# Nanobody variants against a bacterial metal-binding protein

The target is a bacterial metal-binding protein.

Target sequence: MNLTKDSRPLRRSLAASLLLALAACSNAAQAATYTMFRDAGCGCCLSWAGHVEHGLEAEVASVDTDDMAALKTAKGVPQDLWSCHTMEVDGYIIEGHVPADAVAKLLRERPEGVAGLAVPGMPLGSPGMEVGEQVQPYDVIAFGPGGRSVFASYP

Starting nanobody, numbered sequentially along its chain: QVQLVESGGGLVQAGGSLRLSCAASGFIFNIKAQGWYRQAPGKQRELVAAIYHLDNTYYADFVKGRFTISRGNAKNTVYLQMNSLSVEDTAVYYCATVVYDDTYRREYDYWGQGTQVTVSS

A model of the two together, with the target as the first chain:
């Protein structure tokens, strides 16, 4: 009488079907997920996140933060480099409206002594701050234990 | 649908001042930037000044410190104080408000109908 063996193969077949469903989910493109901290109501922060998602083929999770000054201080962002949002990317800190190609270059090169990149303030025409065709010039600043340097300049 | 209405234009002698106002007919959500454009006959529309997040401002080079953009509480009214006007400032002035859509991936504009500024020598 093999009733228990027949029941066990059917349950194992259901487990195989579940594994196929998981395999189908893993066939979808798996994007890295980064965390961006912002004041609630910062629309330009969310627009900038869209540039990063597209340019890095990644997902950005936005976290509304009550005290951005305390967060930036704790993450070691120099106060004169502060902007509206702060993002963590593979152990780096990205402060403000840094273009996605600058972030990609940082992740590719991983230069010594760099803790992060910053674009201070909100330059008109930076990613997330586009207004028509107007572009204010701005620098992307590398900062960290090695000091500061201009990492890239835009336009 | 929200409408923008400009006022404060008119005829002024060179060296004079005007204050333009732009009032929205209702509340505008998801504002990216608010600003003033101008268009002289036969010329392309050009950005004059903009105000955006945390009241940061932009001024075109031709403004040369003569104009000041500001906005009222709730961002329903935008102003352009225009001082030391010259004949080259003669144009139709338009206010515009750029907004994000709900996803913050797309933008669209609201435009006023314009107000004429004429500077006589």
């Amino acid at each position: 009488m093999n009733l228990t063996k027949d029941s066990r193969p059917l349950r194992r077949s259901l487990a195989a079907s579940l594994l196929l469903a998981l395999a189908a989910c893993s066939n979808a493109a798996q994007a890295a997920t980064y965390t961006m901290f912002r004041d609630a109501g910062c629309g330009c922060c969310l627009s900038w996140a869209g540039h990063v998602e597209h340019g890095l083929e990644a997902e950005v999770a936005s976290v509304d933060t009550d005290d951005m000054a305390a967060l930036k201080t704790a993450k070691g962002v120099p106060q004169d480099l502060w902007s509206c949002h702060t993002m963590e990317v593979d152990g780096y800190i990205i402060e403000g409206h840094v273009p996605a190609d600058a972030v990609a270059k940082l992740l590719r090169e991983r230069p010594e002594g760099v803790a992060g990149l910053a674009v201070p303030g909100m330059p008109l025409g930076s990613p997330g701050m586009e207004v028509g065709e107007q572009v204010q010039p701005y620098d992307v600043i590398a900062f960290g234990p090695g000091g500061r340097s201009v990492f890239a300049s835009y336009p | 649908q929200v409408q923008l209405v400009e006022s404060g234009g008119g005829l002024v002698q060179a060296g004079g001042s005007l204050r333009l106002s732009c009032a929205a007919s209702g509340f505008i959500f998801n504002i990216k930037a608010q600003g003033w454009y101008r268009q002289a006959p036969g010329k392309q529309r050009e950005l004059v000044a903009a105000i955006y997040h945390l009241d940061n401002t932009y001024y075109a080079d031709f403004v040369k410190g003569r104009f000041t953009i500001s906005r009222g509480n709730a961002k329903n009214t935008v102003y352009l104080q225009m001082n030391s006007l010259s004949v080259e400032d003669t144009a139709v002035y338009y206010c515009a408000t750029v907004v994000y859509d709900d996803t913050y991936r797309r933008e669209y504009d609201y435009w006023g109908q314009g107000t004429q500024v004429t500077v006589s020598s």

All structures and binding changes described here are computed predictions, not measurements.

1. If Y58->N is made, binding is predicted to be far poorer than for the starting design, which is the initial baseline. Binder Y58, in CDR2, lies against target L124, Q134 and Q136 and hydrogen bonds to Q134. With asparagine, the nanobody cannot be placed reliably on the target. A short amide probably cannot cover the surface that the ring does, and Y58 stays.

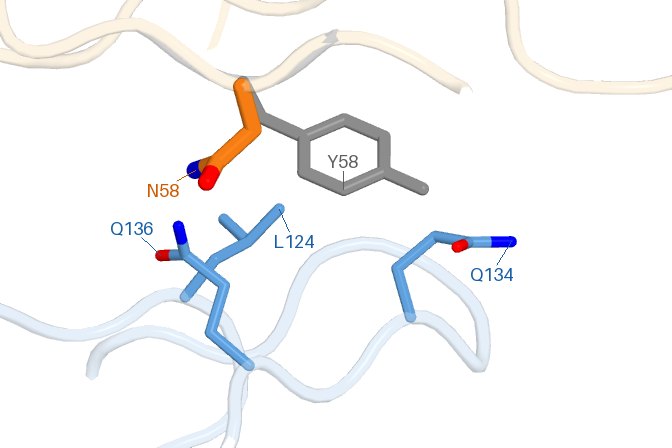
Y58->N laid onto the baseline pose, with the old side chain gray, the new one orange, and target L124, Q134 and Q136 blue. These views use one predicted model apiece and draw its polar contacts as dashes; the text follows the consensus of the predictions, so the two can differ.

2. The K32->N variant is expected to associate much less readily than the baseline. Binder K32, in CDR1, touches target M129 and E130, forming a salt bridge with E130 and a hydrogen bond to its backbone. Asparagine has neither the charge nor the reach of lysine, and apparently offers nothing in exchange. No dependable pose emerges, and the substitution is dropped.

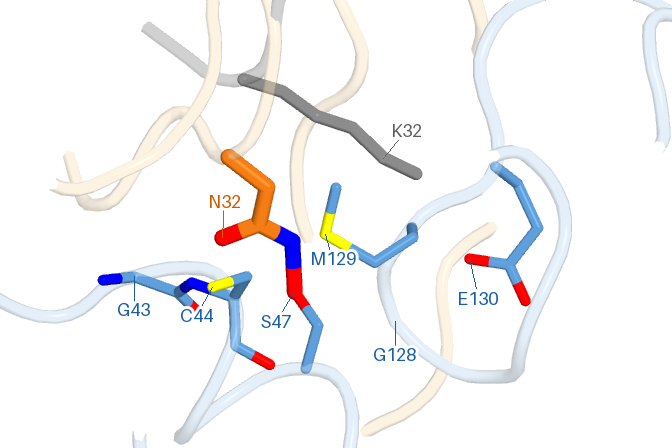
K32->N with target G43, C44, S47, G128, M129 and E130.

3. K32->F is predicted to destabilize the complex severely. Phenylalanine also gives up the salt bridge to target E130, this time for a bulky, rigid ring. The ring may fit poorly here, but the modelled placement is too uncertain to show what it would touch. The starting design remains the baseline.

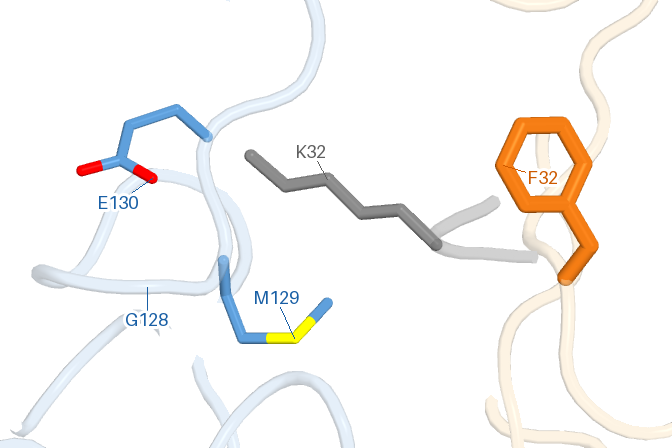
K32->F laid onto the baseline pose, beside target G128, M129 and E130.

4. Swap in Y58->S and the nanobody ends up a far weaker predicted binder. Serine keeps a hydroxyl but holds it close to the backbone, with no ring to rest against target L124, Q134 and Q136. The variant has no well-defined pose, which suggests that a hydroxyl alone cannot stand in for tyrosine. It is set aside.

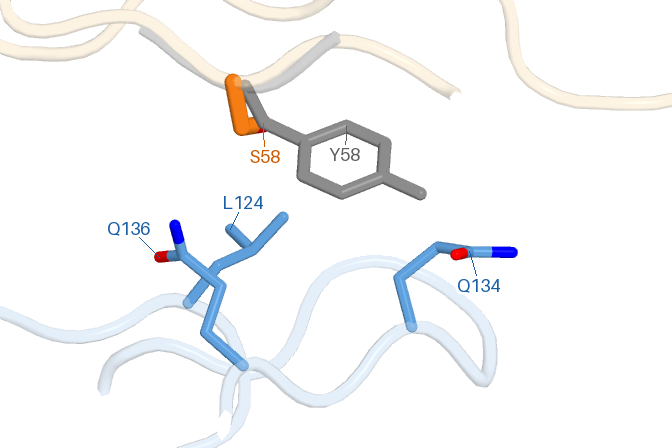
Y58->S laid onto the baseline pose, beside target L124, Q134 and Q136.

5. The binder with Y58->T is computed to be a much weaker hit than the baseline. Threonine offers a methyl group as well as a hydroxyl, yet again no reliable complex results. Together with asparagine and serine, it points to a need for tyrosine's size and reach at target L124 and Q134. The baseline is unchanged.

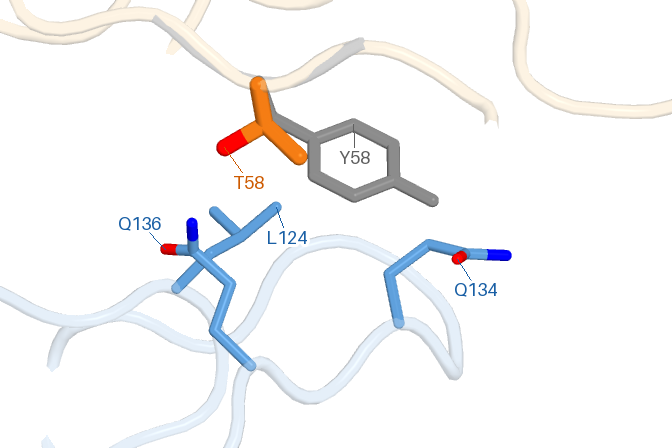
Y58->T laid onto the baseline pose, beside target L124, Q134 and Q136.

6. If K32->I is made, predicted binding is far better. The pose shifts, and binder position 32 leaves target M129 and E130 to sit against G43 and C44 on a target helix. Binder N30 now touches target L46, binder I31 makes a backbone-to-backbone hydrogen bond with target G43, and binder framework residue Y37 hydrogen bonds to the backbone of target G132. In exchange, binder Y52 loses its hydrogen bond to the target M122 backbone, and binder H53 and Y58 lose contact with target C44 and Q136, respectively. Since asparagine and phenylalanine both fare badly, the likely benefit is the fit of a compact, branched aliphatic group against the helix, rather than simple loss of charge. This variant becomes the baseline.

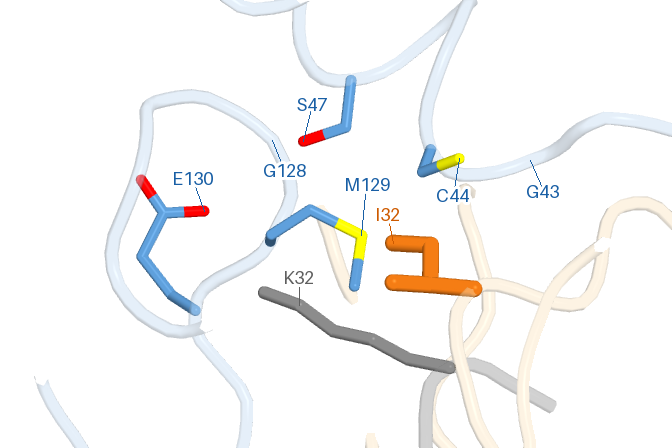
K32->I with target G43, C44, S47, G128, M129 and E130.

7. The E107->Y variant is modelled as associating far less readily than the baseline. Binder E107, in CDR3, hydrogen bonds to target S47 and sits near the like charge of target E130. Tyrosine removes that charge pairing, and it both touches and hydrogen bonds to S47 and E130, while binder N30 loses contact with target L46. The local contacts look improved and do not explain so large a drop. E107 is retained.

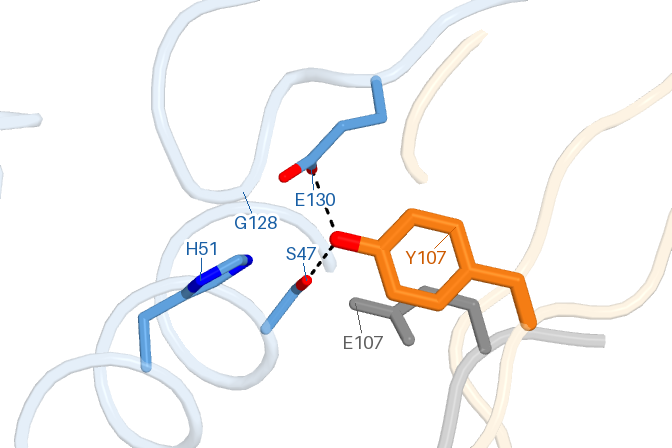
E107->Y with target S47, H51, G128 and E130.

8. N56->Y is expected to destabilize the complex. Binder N56, in CDR2, only grazes target M122, whereas tyrosine rests against it. Binder Y52 then trades target M122 for V131, and binder N30 gains a hydrogen bond to target R38. In the binder framework, Y37 loses its hydrogen bond to target G132 and L47 loses contact with target Q134. The added ring may compete with Y52 and unsettle the surrounding interface, and it is not carried forward.

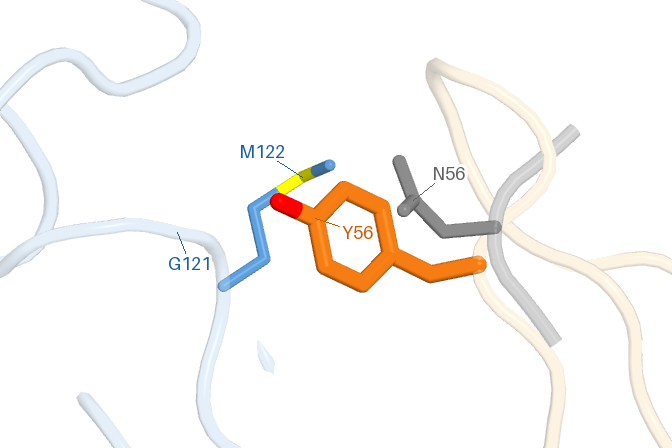
N56->Y with target G121 and M122.

9. Swap in D102->E + T103->V and the nanobody ends up a stronger predicted binder. Neither of these CDR3 positions has a consistent target contact beforehand. Afterwards binder E102 lies against target L46, plausibly because of its extra methylene, while V103 still has no lasting contact. Valine could influence the shape of the loop, so the gain cannot be assigned to either substitution alone. Both enter the baseline.

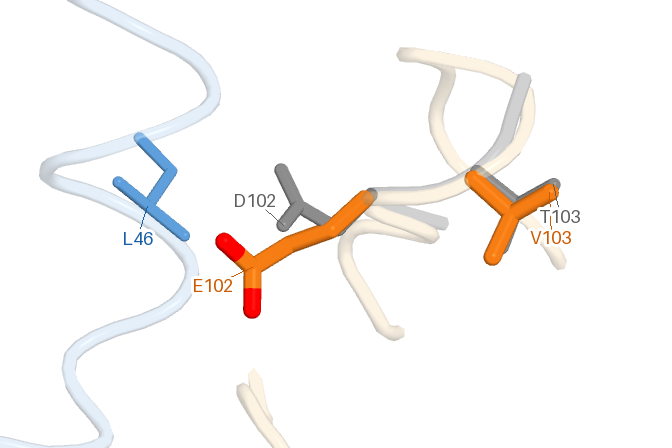
D102->E + T103->V with target L46.

10. The binder with N30->L + Y100->Q is predicted to be a far weaker hit than the baseline. Binder N30, in CDR1, hydrogen bonds to target R38 and touches L46, while binder Y100, in CDR3, covers target G43, L46 and S47. Leucine cannot make a side-chain hydrogen bond, and glutamine lacks the broad face of a ring. Either loss could matter, and the variant yields no trustworthy pose to inspect. Neither substitution is kept.

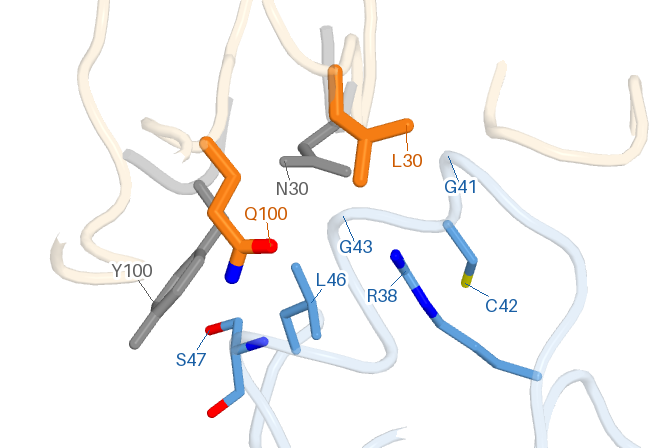
N30->L + Y100->Q laid onto the baseline pose, beside target R38, G41, C42, G43, L46 and S47.

11. If H53->F is made, binding is expected to be poorer. Binder H53, in CDR2, nestles among target D39, C42, C84 and M122 and hydrogen bonds to D39. Phenylalanine touches the same residues but has no ring nitrogen to make that bond. The site therefore seems to reward a polar partner for the aspartate as well as a ring, and H53 stays.

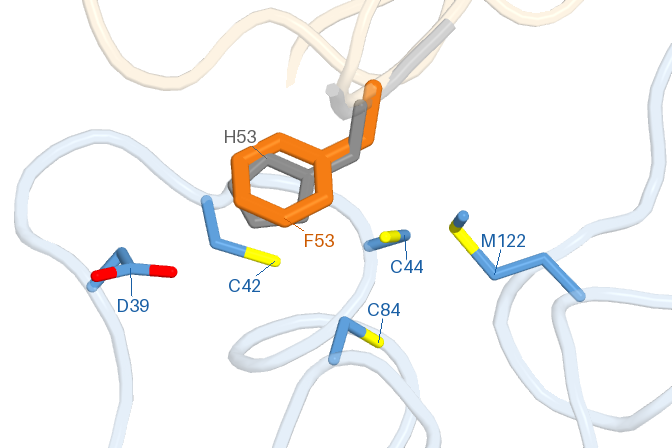
H53->F with target D39, C42, C44, C84 and M122.

12. The A33->V + Y58->A variant is predicted to associate less readily than the baseline. Binder position 33, in CDR1, contacts target V131 with either side chain. Alanine at binder position 58 only brushes target L124 and Q134 and loses the hydrogen bond to Q134, and binder Y37 comes away from target G132. Loss of the ring is a plausible cause given the earlier Y58 variants, although the effect of valine is not separated from it. Both substitutions are discarded.

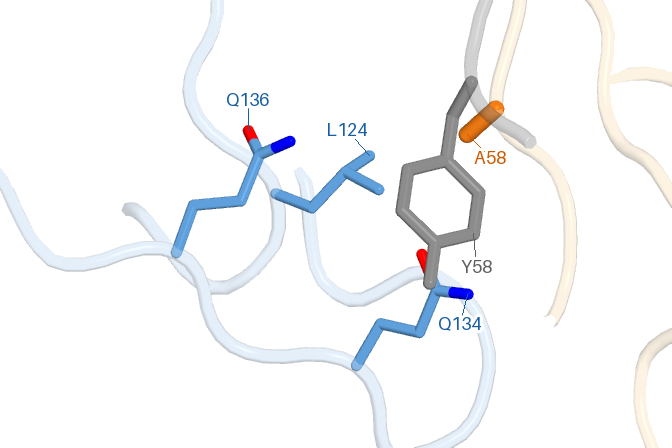
Y58->A with target L124, Q134 and Q136.

13. E107->D is computed to stabilize the complex. Like glutamate, the shorter aspartate hydrogen bonds to target S47 and remains near the negative charge of target E130. Nearby, binder I32 gains contact with target S47, and binder Y100 loses contact with target G43. A smaller side chain may let the nanobody settle better against the helix, which would also fit the poor result with tyrosine. D107 joins the baseline.

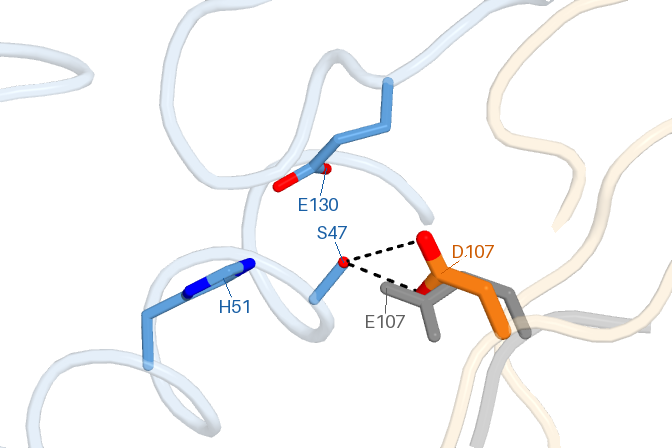
E107->D with target S47, H51 and E130.

14. Swap in Y100->L and the nanobody is expected to end up a much weaker binder. Leucine at this CDR3 position touches target L46 and S47, just as tyrosine does, so the contacts alone do not account for the drop. A flat aromatic face may suit this stretch of helix better, in keeping with the earlier variant that includes glutamine here. Y100 is retained.

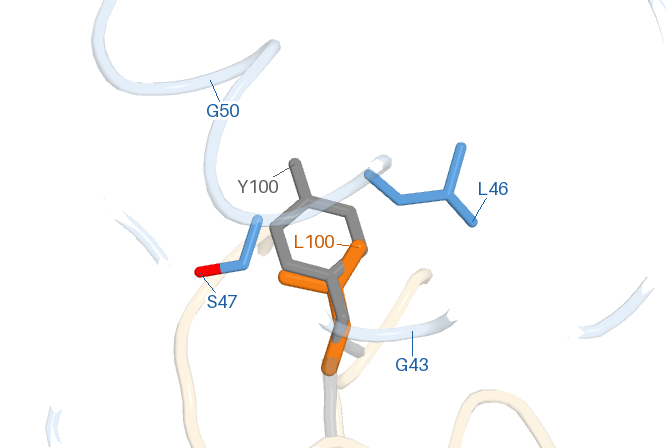
Y100->L with target G43, L46, S47 and G50.

15. The binder with R105->K is predicted to be a comparable hit to the baseline. Arginine and lysine at this CDR3 position both form a salt bridge with target E53, suggesting that either long, positively charged side chain serves. With no clear gain, the baseline keeps R105.

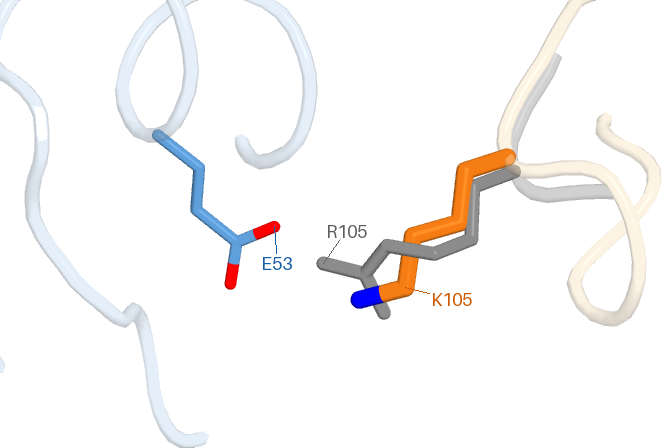
R105->K with target E53.

The best design overall is variant 13, which carries K32->I + D102->E + T103->V + E107->D. It is predicted to bind far better than the starting design, and its interface is modelled with confidence.

Final sequence: QVQLVESGGGLVQAGGSLRLSCAASGFIFNIIAQGWYRQAPGKQRELVAAIYHLDNTYYADFVKGRFTISRGNAKNTVYLQMNSLSVEDTAVYYCATVVYDEVYRRDYDYWGQGTQVTVSS

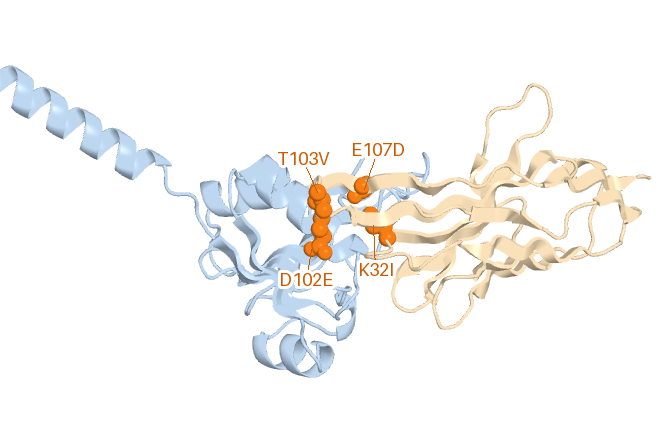
The whole final complex, with the target pale blue, the binder pale orange, and side chains that differ from the start as orange spheres.

Along the target helix that runs through G43 to E53, the predictions favor a compact, branched hydrophobic residue at binder position 32, with the neighboring I31 backbone bonded to target G43. They favor tyrosine at binder position 100, over target L46 and S47, and the short aspartate at 107, bonded to target S47. Either arginine or lysine at binder position 105 pairs with target E53. Binder E102 and V103 are favored as a pair, with E102 reaching target L46.

On the target's loops, the predictions favor rings that can also hydrogen bond: binder H53 at target D39, and binder Y58 at target L124 and Q134. Binder Y52 covers target M122, L124 and M129, while binder A33, Y37 and L47 meet target V131, G132 and Q134, respectively, although no variant tests these positions alone.

The predictions argue against small side chains at binder position 58, lysine, asparagine or phenylalanine at 32, phenylalanine at 53, and leucine at 100. They also disfavor tyrosine at 56 or 107, where added local contacts come with weaker predicted binding.